The binder covers a largely helical face of an acyl-CoA thioester hydrolase from Bacillales. Acidic and polar side chains lie among hydrophobic ones on this surface, which is bordered by loops and strands. The binder is a nanobody that meets it with all three CDR loops and part of its framework. Every complex described here is a computer model, and every binding outcome is a prediction rather than a measurement.

Target sequence: MPLTTTLQVRFNECDGLGHVNNAVYYTYMETARIELFQMLDPEMDLNDWKLIVASTSCEYKSQASFAQWLKVTTEAERIGNSSFTLLHRISDLKTDELIAVGRAVLVHYDYRRQRSLPLTKEMRNTLQSLQLPQ

Starting nanobody sequence: QVQLVESGGRLVQTGGSLRLSCAASGDIFSILLYGWFRQAPGKEREFVAAIFTLSGNTYYADSVAGRFTISRDNAKNTVALQMNSLKPEDTAIYYCAAFARIGAGQYKTYWGQGTQVTVSS

This is the structural model for those sequences.
């Protein structure tokens, strides 16, 4: 079941033509990822954050404008041993028009030792709950 | 670098209300969410409430849901926790926290010094 985050485009996110700056879509996706992790860890262990974002990408399908309501859906596209890929779809909240599609690869990581860690059982179970059925 | 300064903690009676405030300074545009946490004597620090800077979405621990409200004043870079219907079990040191991006794919949590809230019977 994909997770949904809603937000409204703010004035400072738009260029002089009134359209959302392309770089801002990465911020929308990042917000959805962090909200997802808060929901999956209600204790929010912010002292021990152990995820690295190894890569992100975004494909732009249409424009978004000031005051538009958007939804960001997030699903787990791939679950590896130490990493996972999230798929984000950004669409108009009312019309469901697709605005952008993005992906993020995250790695469970030990910053002190500079090495990856296997996903925990809890992390894996959580991510599996975000996969769409085949 | 982010600095957080809490204020407003004091002694209140059971059933009373109290508003905590947290002022943020420094690299505030890197902050993705603000949170309030609390630590009672002899217990581990626990989550109370969070507010996400971009979406404005809020989240609450079950123990405070419906009684506490987190809010932001973007113009003043402050975060507030309105606490209503206070109970003795709400007695704790309350900490403001900010979860911030510090580099490509890297994050850090900044903490305030804490403010004491005591709820008497």
């Amino acid at each position: 079941m994909p997770l949904t985050t809603t937000l409204q485009v703010r004035f400072n996110e738009c260029d002089g033509l009134g359209h959302v700056n392309n770089a801002v879509y990465y911020t929308y996706m990042e917000t959805a990822r962090i909200e997802l992790f808060q929901m999956l860890d209600p204790e929010m262990d912010l002292n021990d954050w152990k995820l690295i974002v190894a890569s992100t990408s975004c494909e732009y399908k249409s424009q978004a404008s000031f005051a538009q309501w958007l939804k960001v859906t997030t699903e787990a596209e791939r679950i590896g041993n130490s990493s996972f890929t999230l798929l984000h779809r950004i669409s108009d909240l009312k019309t469901d028009e697709l605005i952008a599609v993005g992906r993020a690869v995250l790695v469970h990581y030990d910053y002190r030792r500079q090495r990856s860690l296997p996903l925990t059982k809890e992390m894996r179970n959580t991510l599996q709950s975000l996969q769409l059925p085949q | 670098q982010v600095q957080l300064v809490e204020s407003g903690g004091r002694l209140v009676q059971t059933g009373g209300s109290l508003r905590l405030s947290c002022a943020a300074s420094g690299d505030i545009f890197s902050i993705l969410l603000y949170g309030w946490f609390r630590q009672a004597p002899g217990k581990e620090r626990e989550f109370v409430a969070a507010i996400f800077t971009l979406s404005g979405n809020t989240y609450y621990a079950d123990s405070v849901a419906g009684r506490f409200t987190i809010s932001r004043d973007n113009a003043k870079n402050t975060v507030a926790l309105q606490m209503n219907s206070l109970k003795p079990e709400d007695t704790a040191i309350y900490y403001c926290a900010a979860f911030a991006r510090i580099g490509a794919g890297q994050y850090k949590t900044y903490w305030g010094q804490g403010t004491q809230v005591t709820v008497s019977s």

Residues are numbered sequentially along each chain, not by an antibody scheme. Each design changes the baseline, the best binder so far, and is compared with it.

## Design 1: Ser55 to Asp

With Ser55 to Asp introduced in CDR2, the binder's predicted affinity for the target falls. The serine donates a hydrogen bond to Glu35, on a target helix. The variant has no reliable modelled pose, but aspartate would plausibly replace that bond with repulsion between two acids. The starting design remains the baseline.

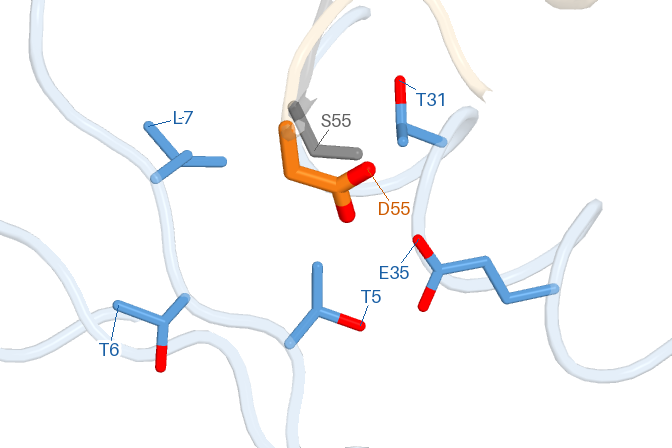
Ser55 to Asp near target Thr31 and Glu35, with the old side chain in gray, the new one in orange and target residues in blue. Here and below, any dashes link polar atoms that lie close in one sampled model; the text goes by what most predictions agree on, which may be fewer bonds.

## Design 2: Ser55 to Gly

With Ser55 to Gly in place, the binder is predicted to fall far short of the baseline, and its placement is again uncertain. Glycine adds no charge, but it removes the hydroxyl that bonds to target Glu35 and may loosen the loop. This suggests that serine makes a contribution of its own, and it stays.

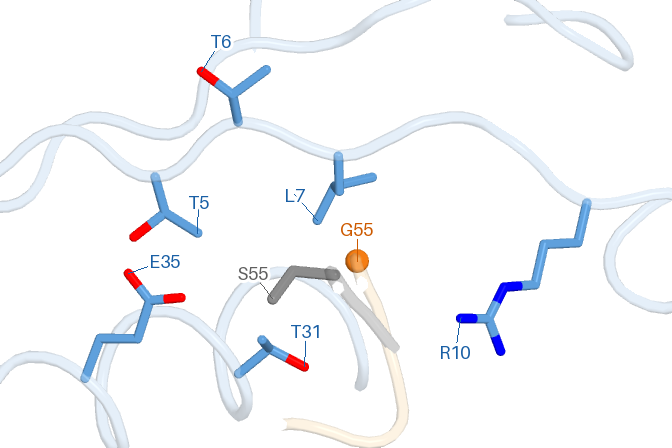
Ser55 to Gly, with target Arg10, Thr31 and Glu35 nearby.

## Design 3: Phe99 to Tyr

For Phe99 to Tyr in CDR3, predicted binding is about steady. Phenylalanine rests against target Ile34, Leu46 and Trp49, and tyrosine keeps the first two contacts. In the framework, binder Arg45 gains a salt bridge to target Asp45, while binder Trp111 stops packing against target Asn47. The hydroxyl seems tolerated without a net benefit, so the baseline is unchanged.

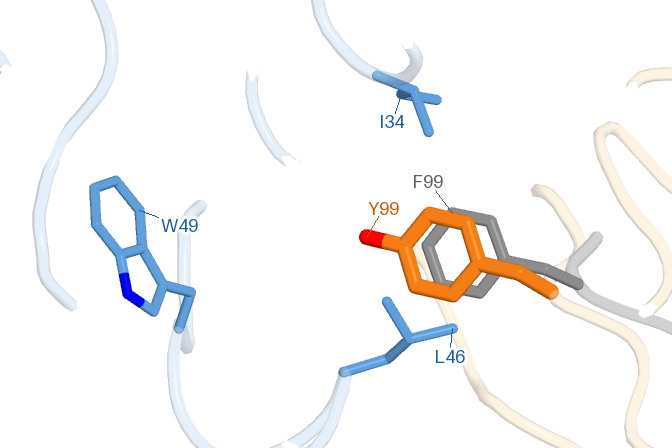
Phe99 to Tyr beside target Ile34, Leu46 and Trp49.

## Design 4: Leu33 to Arg

The Leu33 to Arg variant's predicted affinity increases. In CDR1, leucine only packs against target Met44. Arginine keeps that contact and adds hydrogen bonds to target Gln38 and the backbone of Pro42. A long side chain with a polar tip can serve both kinds of partner, which probably outweighs the packing lost elsewhere at target Thr27, Glu30 and Leu46. This becomes the baseline.

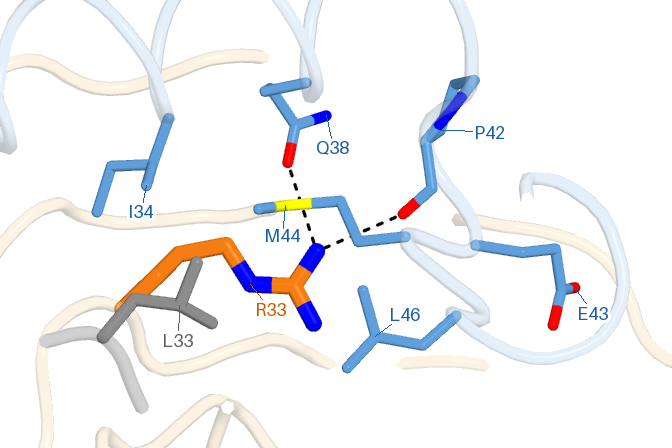
Leu33 to Arg among target Gln38, Pro42 and Met44.

## Design 5: Phe52 to Arg

Put simply, Phe52 to Arg is expected to make the binder stick much less tightly. The CDR2 ring lies across target Ile34, Glu35 and Gln38. No dependable pose emerges for arginine. Despite the nearby acid, this spot probably needs a broad nonpolar surface more than a positive charge. Phe52 is retained.

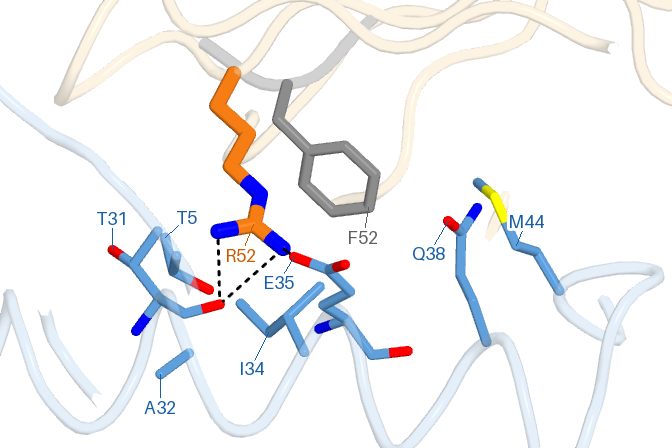
Phe52 to Arg, with target Ile34, Glu35 and Gln38.

## Design 6: Arg33 to Ser

Once the binder's Arg33 is changed to Ser, predicted affinity drops sharply. The bonds to target Gln38 and Pro42 and the packing on Met44 all go, and serine finds no lasting partner. It is apparently too short to reach. Binder Thr53 gains a backbone hydrogen bond to target Arg10, but that does not compensate, and arginine stays.

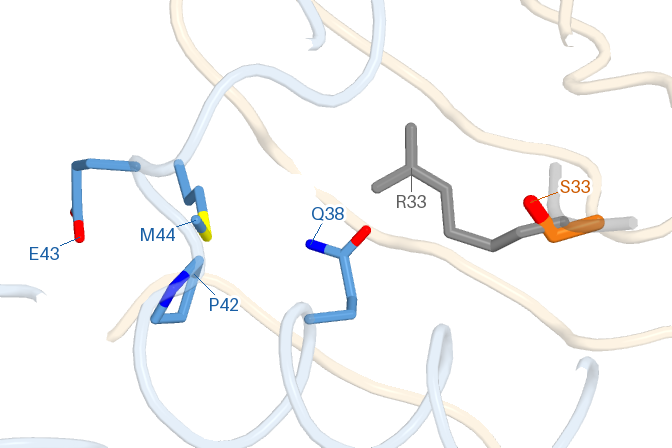
Binder Arg33 to Ser, facing target Gln38, Pro42 and Met44.

## Design 7: Arg101 to Asp

With Arg101 to Asp in CDR3, the binder is predicted to outbind the baseline. The local contacts do not explain this, because a salt bridge to target Glu30 gives way to an acid packed against that same acid.

Shifts elsewhere may matter more. Binder Leu32 moves its packing from target Ile34 to Glu30, Thr53 bonds to target Arg10, and Leu54 regains target Thr27. The binder also loses its Arg33 bond to target Pro42 and its Phe37 contact with target Glu43. Asp101 joins Arg33 in the new baseline.

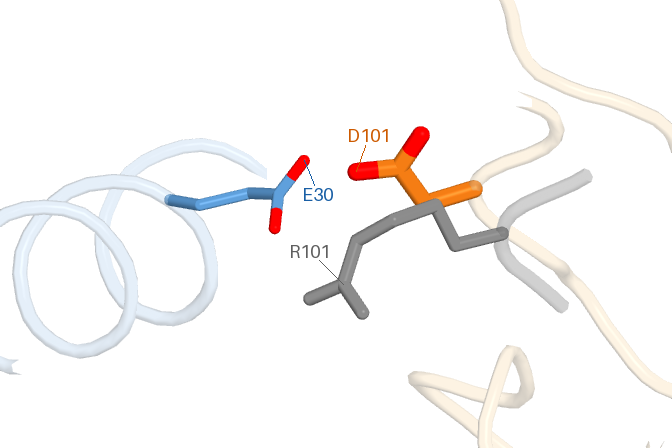
Arg101 to Asp next to target Glu30.

## Design 8: Gly105 to Val

For Gly105 to Val, computed binding is much lower. This CDR3 glycine forms a backbone-to-backbone hydrogen bond with Val53 on a target strand. Valine loses the bond and only grazes target Glu30, and the contacts just gained by binder Leu32, Thr53 and Leu54 disappear. New contacts at target Pro42 and Glu43 do not make up for it. A branched side chain likely obstructs the close backbone approach, so glycine stays.

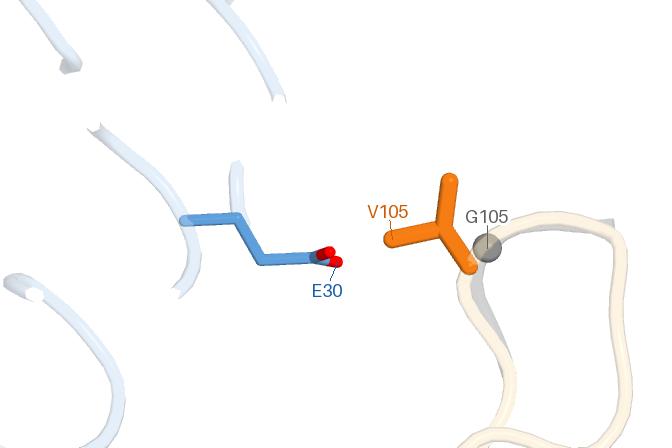
Gly105 to Val near target Glu30, with the old binder laid onto the new pose.

## Design 9: Arg33 to Trp

The Arg33 to Trp variant's modelled affinity decreases steeply. Tryptophan packs against target Leu46 but gives up arginine's hydrogen bond to Gln38. Bonds from binder Phe47 to target Glu43 and from binder Asn57 to target Thr6 also vanish. Bulk seems a poor substitute for a flexible polar tip, and the baseline stands.

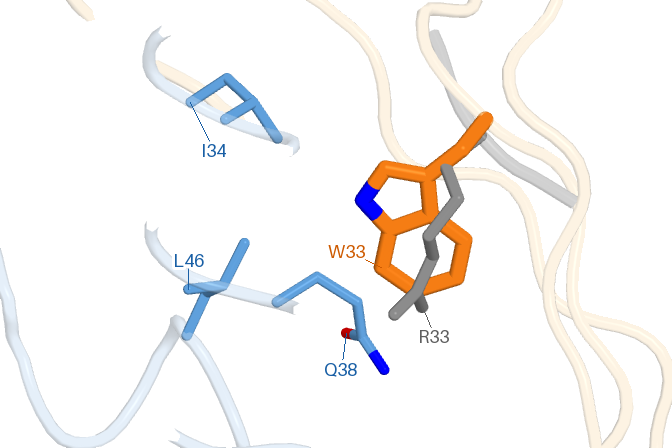
Binder Arg33 to Trp among target Ile34, Gln38 and Leu46.

## Design 10: Phe52 to Val and Tyr59 to Arg

Together, Phe52 to Val and Tyr59 to Arg are predicted to make the binder stick far less tightly. Valine only brushes the helix surface that phenylalanine covers. Tyr59, also in CDR2, bonds to target Glu35 and packs against Glu35, Gln38 and Met39, whereas arginine scarcely reaches Gln38. Binder Phe47 loses its hold on target Gln38, Pro42 and Glu43 as well. Either change could be responsible, and neither is kept.

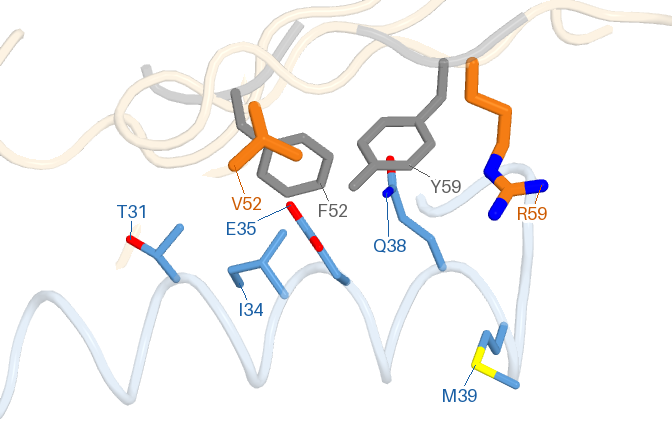
Phe52 to Val and Tyr59 to Arg along target Ile34, Glu35, Gln38 and Met39.

## Design 11: Phe99 to Asn

With Phe99 to Asn introduced, predicted affinity falls a long way. The ring's packing on target Ile34 is replaced by a glancing contact with Met44, and CDR2 loses contacts with target Thr6, Tyr28 and Glu35. Since tyrosine is tolerated here, the likely trouble is a small polar amide in hydrophobic surroundings. The change is dropped.

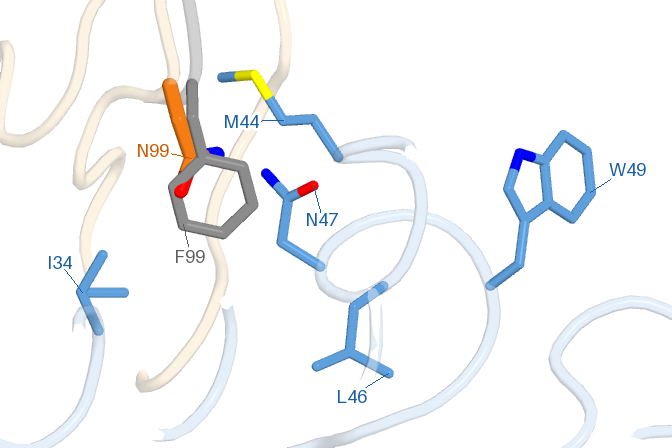
Phe99 to Asn near target Ile34, Met44 and Leu46.

## Design 12: Leu54 to Ile and Phe99 to Leu

Carrying Leu54 to Ile and Phe99 to Leu, the binder appears in the models to outbind the baseline. Isoleucine in CDR2 keeps the packing on target Thr27, Tyr28 and Thr31, though this position's backbone bond to Arg10 is lost. Leu99 only lightly touches target Ile34, Met44 and Asp45. Both positions stay hydrophobic, but the contacts offer no clear reason for the gain, and neither change is tested alone. Both enter the baseline.

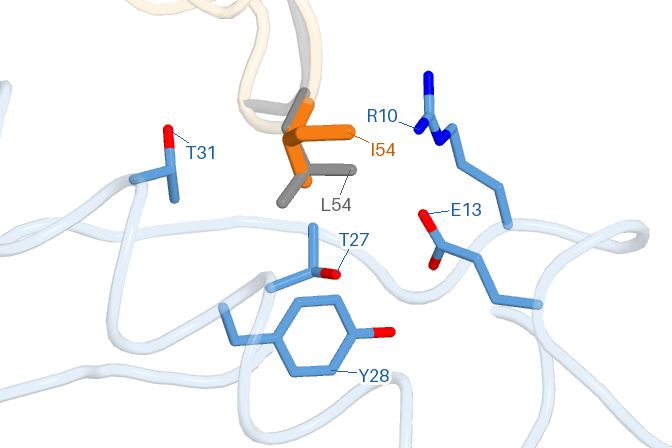
Leu54 to Ile against target Thr27, Tyr28 and Thr31.

## Design 13: Phe52 to Ser and Gly105 to Val

For Phe52 to Ser with Gly105 to Val, predicted binding is far lower, and no pose can be trusted. Serine removes the ring that covers target Ile34, Glu35 and Gln38, while valine threatens the backbone bond to target Val53. Val105 is already costly alone in an earlier baseline, so the serine's share is unknown. Both are discarded.

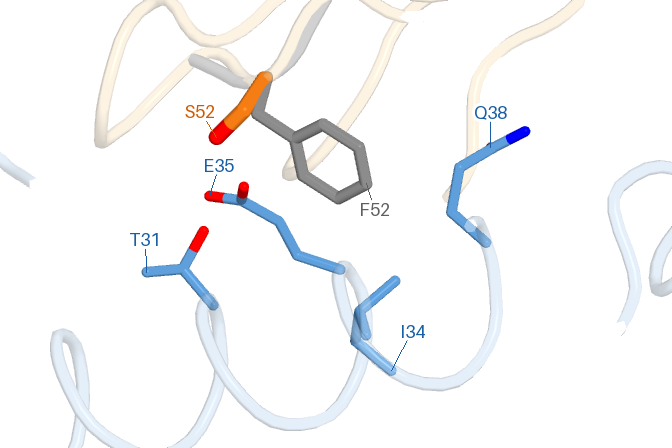
Phe52 to Ser near target Ile34, Glu35 and Gln38, with the variant laid onto the earlier design's pose.

## Design 14: Arg33 to Trp and Asp101 to Arg

The variant with Arg33 to Trp and Asp101 to Arg shows a large decrease in predicted affinity. In this baseline, binder Arg33 bonds to target Gln38 and forms a salt bridge with Asp45, whereas tryptophan merely packs on Gln38. Arg101 restores the salt bridge to target Glu30, but binder Leu32 and Phe37 lose packing. The result agrees with the earlier single changes at both positions, and the baseline holds.

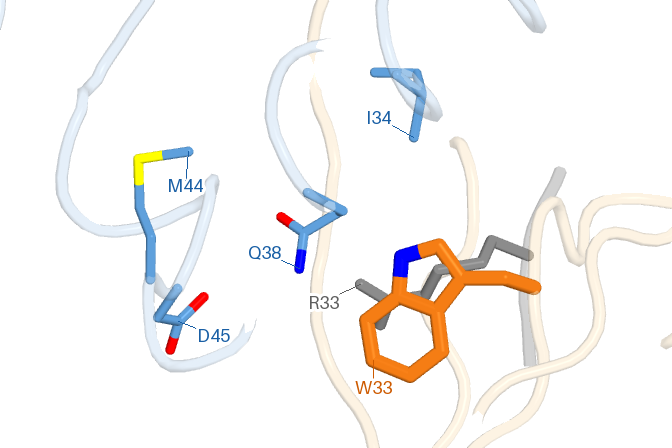
Binder Arg33 to Trp near target Gln38, Met44 and Asp45.

## Design 15: Phe52 to Leu

Put simply, Phe52 to Leu gives a binder expected to stick less tightly. Leucine holds on to target Ile34 but not Glu35 or Gln38. Binder Leu32 and Arg33 gain packing on Ile34, while contacts with target Thr6 and Val53 are lost. The penalty is milder than with arginine, suggesting that hydrophobicity helps but the ring's breadth matters too. Phenylalanine stays.

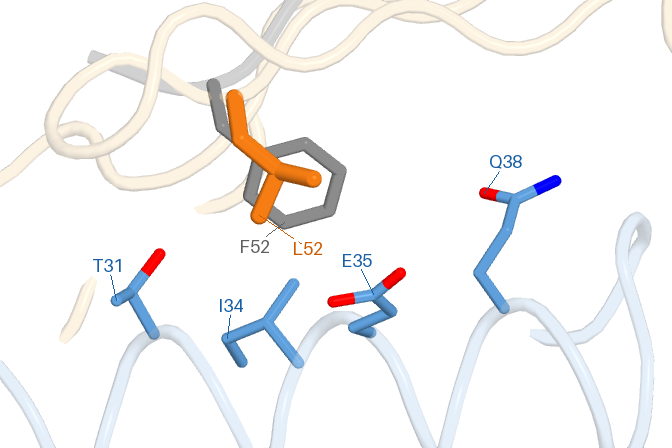
Phe52 to Leu beside target Ile34, Glu35 and Gln38.

## Design 16: Ser55 to Trp

With Ser55 to Trp introduced, computed affinity falls sharply, and the binder has no convincing pose. The hydroxyl that bonds to target Glu35 is gone, and the large ring may crowd the site. Taken with aspartate and glycine, this points to a need for a small hydrogen-bond donor. Serine is kept.

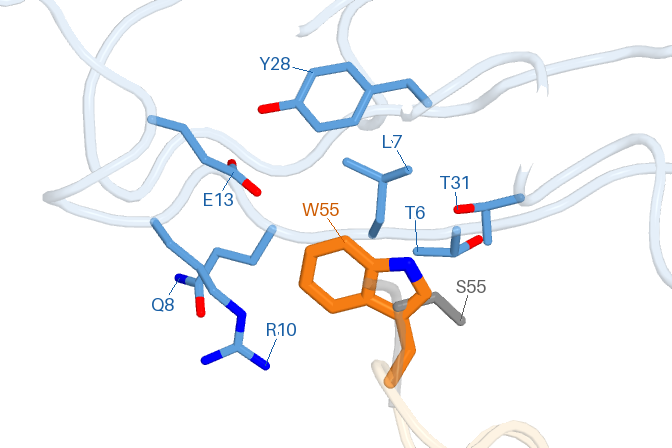
Ser55 to Trp near target Leu7, Arg10, Tyr28 and Thr31.

## Design 17: Thr109 to Ser

With Thr109 to Ser in CDR3, the binder is predicted to roughly match the baseline. Both residues hydrogen-bond to target Asp45 and pack against it, so threonine's methyl group seems to add little. With no clear gain, threonine remains.

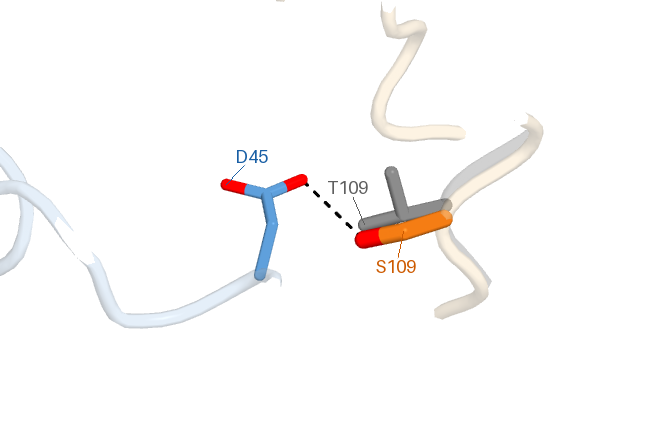
Thr109 to Ser beside target Asp45.

## Design 18: Asn57 to Tyr

For Asn57 to Tyr in CDR2, predicted binding is much lower. Asparagine links two parts of the target, bonding to the backbone of Thr6 on a strand and to Glu35 on the helix. The variant's pose is uncertain, but tyrosine is probably too large to reproduce that compact bridge. The change is not kept.

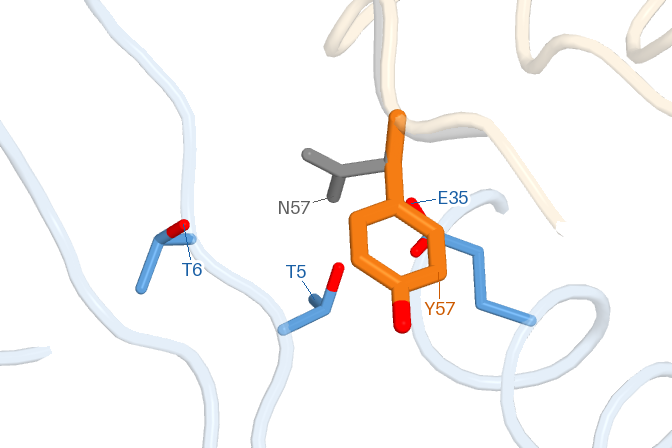
Asn57 to Tyr near target Thr5, Thr6 and Glu35, with the variant laid onto the earlier design's pose.

## What the target favors

The best binder is design 12, which carries Leu33 to Arg, Leu54 to Ile, Phe99 to Leu and Arg101 to Asp. It is predicted to bind far better than the starting nanobody, and its interface is modelled with confidence.

Final sequence: QVQLVESGGRLVQTGGSLRLSCAASGDIFSILRYGWFRQAPGKEREFVAAIFTISGNTYYADSVAGRFTISRDNAKNTVALQMNSLKPEDTAIYYCAALADIGAGQYKTYWGQGTQVTVSS

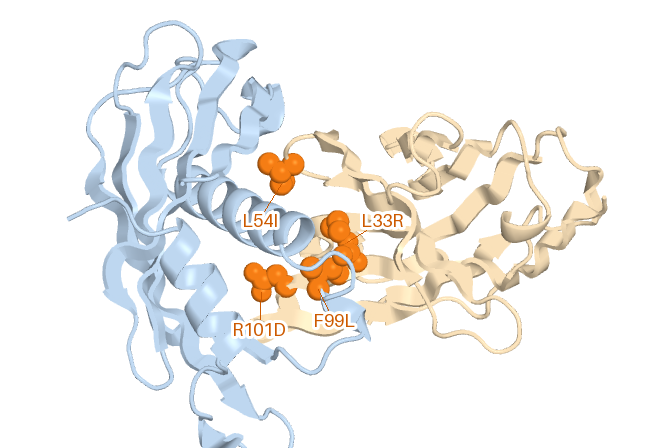
The final complex, with the target in pale blue, the binder in pale orange and the side chains that differ from the start as orange spheres.

The predictions favor a close fit of CDR2 to the target helix around Glu35. That acid takes hydrogen bonds from binder Ser55, Asn57 and Tyr59, and the compact donors at 55 and 57 outperform every replacement tried. Beside them, binder position 52 prefers an aromatic ring across target Ile34, Glu35 and Gln38, while a branched hydrophobe at 54 covers target Thr27, Tyr28 and Thr31.

Elsewhere on the binder, the models favor arginine at 33, reaching target Gln38 and Asp45, and glycine at 105, pairing with the backbone of target Val53. Position 99 accepts an aromatic ring, or leucine when accompanied by Ile54, and either small hydroxyl side chain serves at 109. Aspartate is preferred to arginine at 101 despite neighboring target Glu30, so charge pairing alone is an unreliable guide.

The changes the predictions disfavor are bulk at binder positions 55, 57 and 105, an acid or glycine at 55, loss of the ring at 52, a small polar residue at 99, and a short or bulky aromatic replacement for arginine at 33.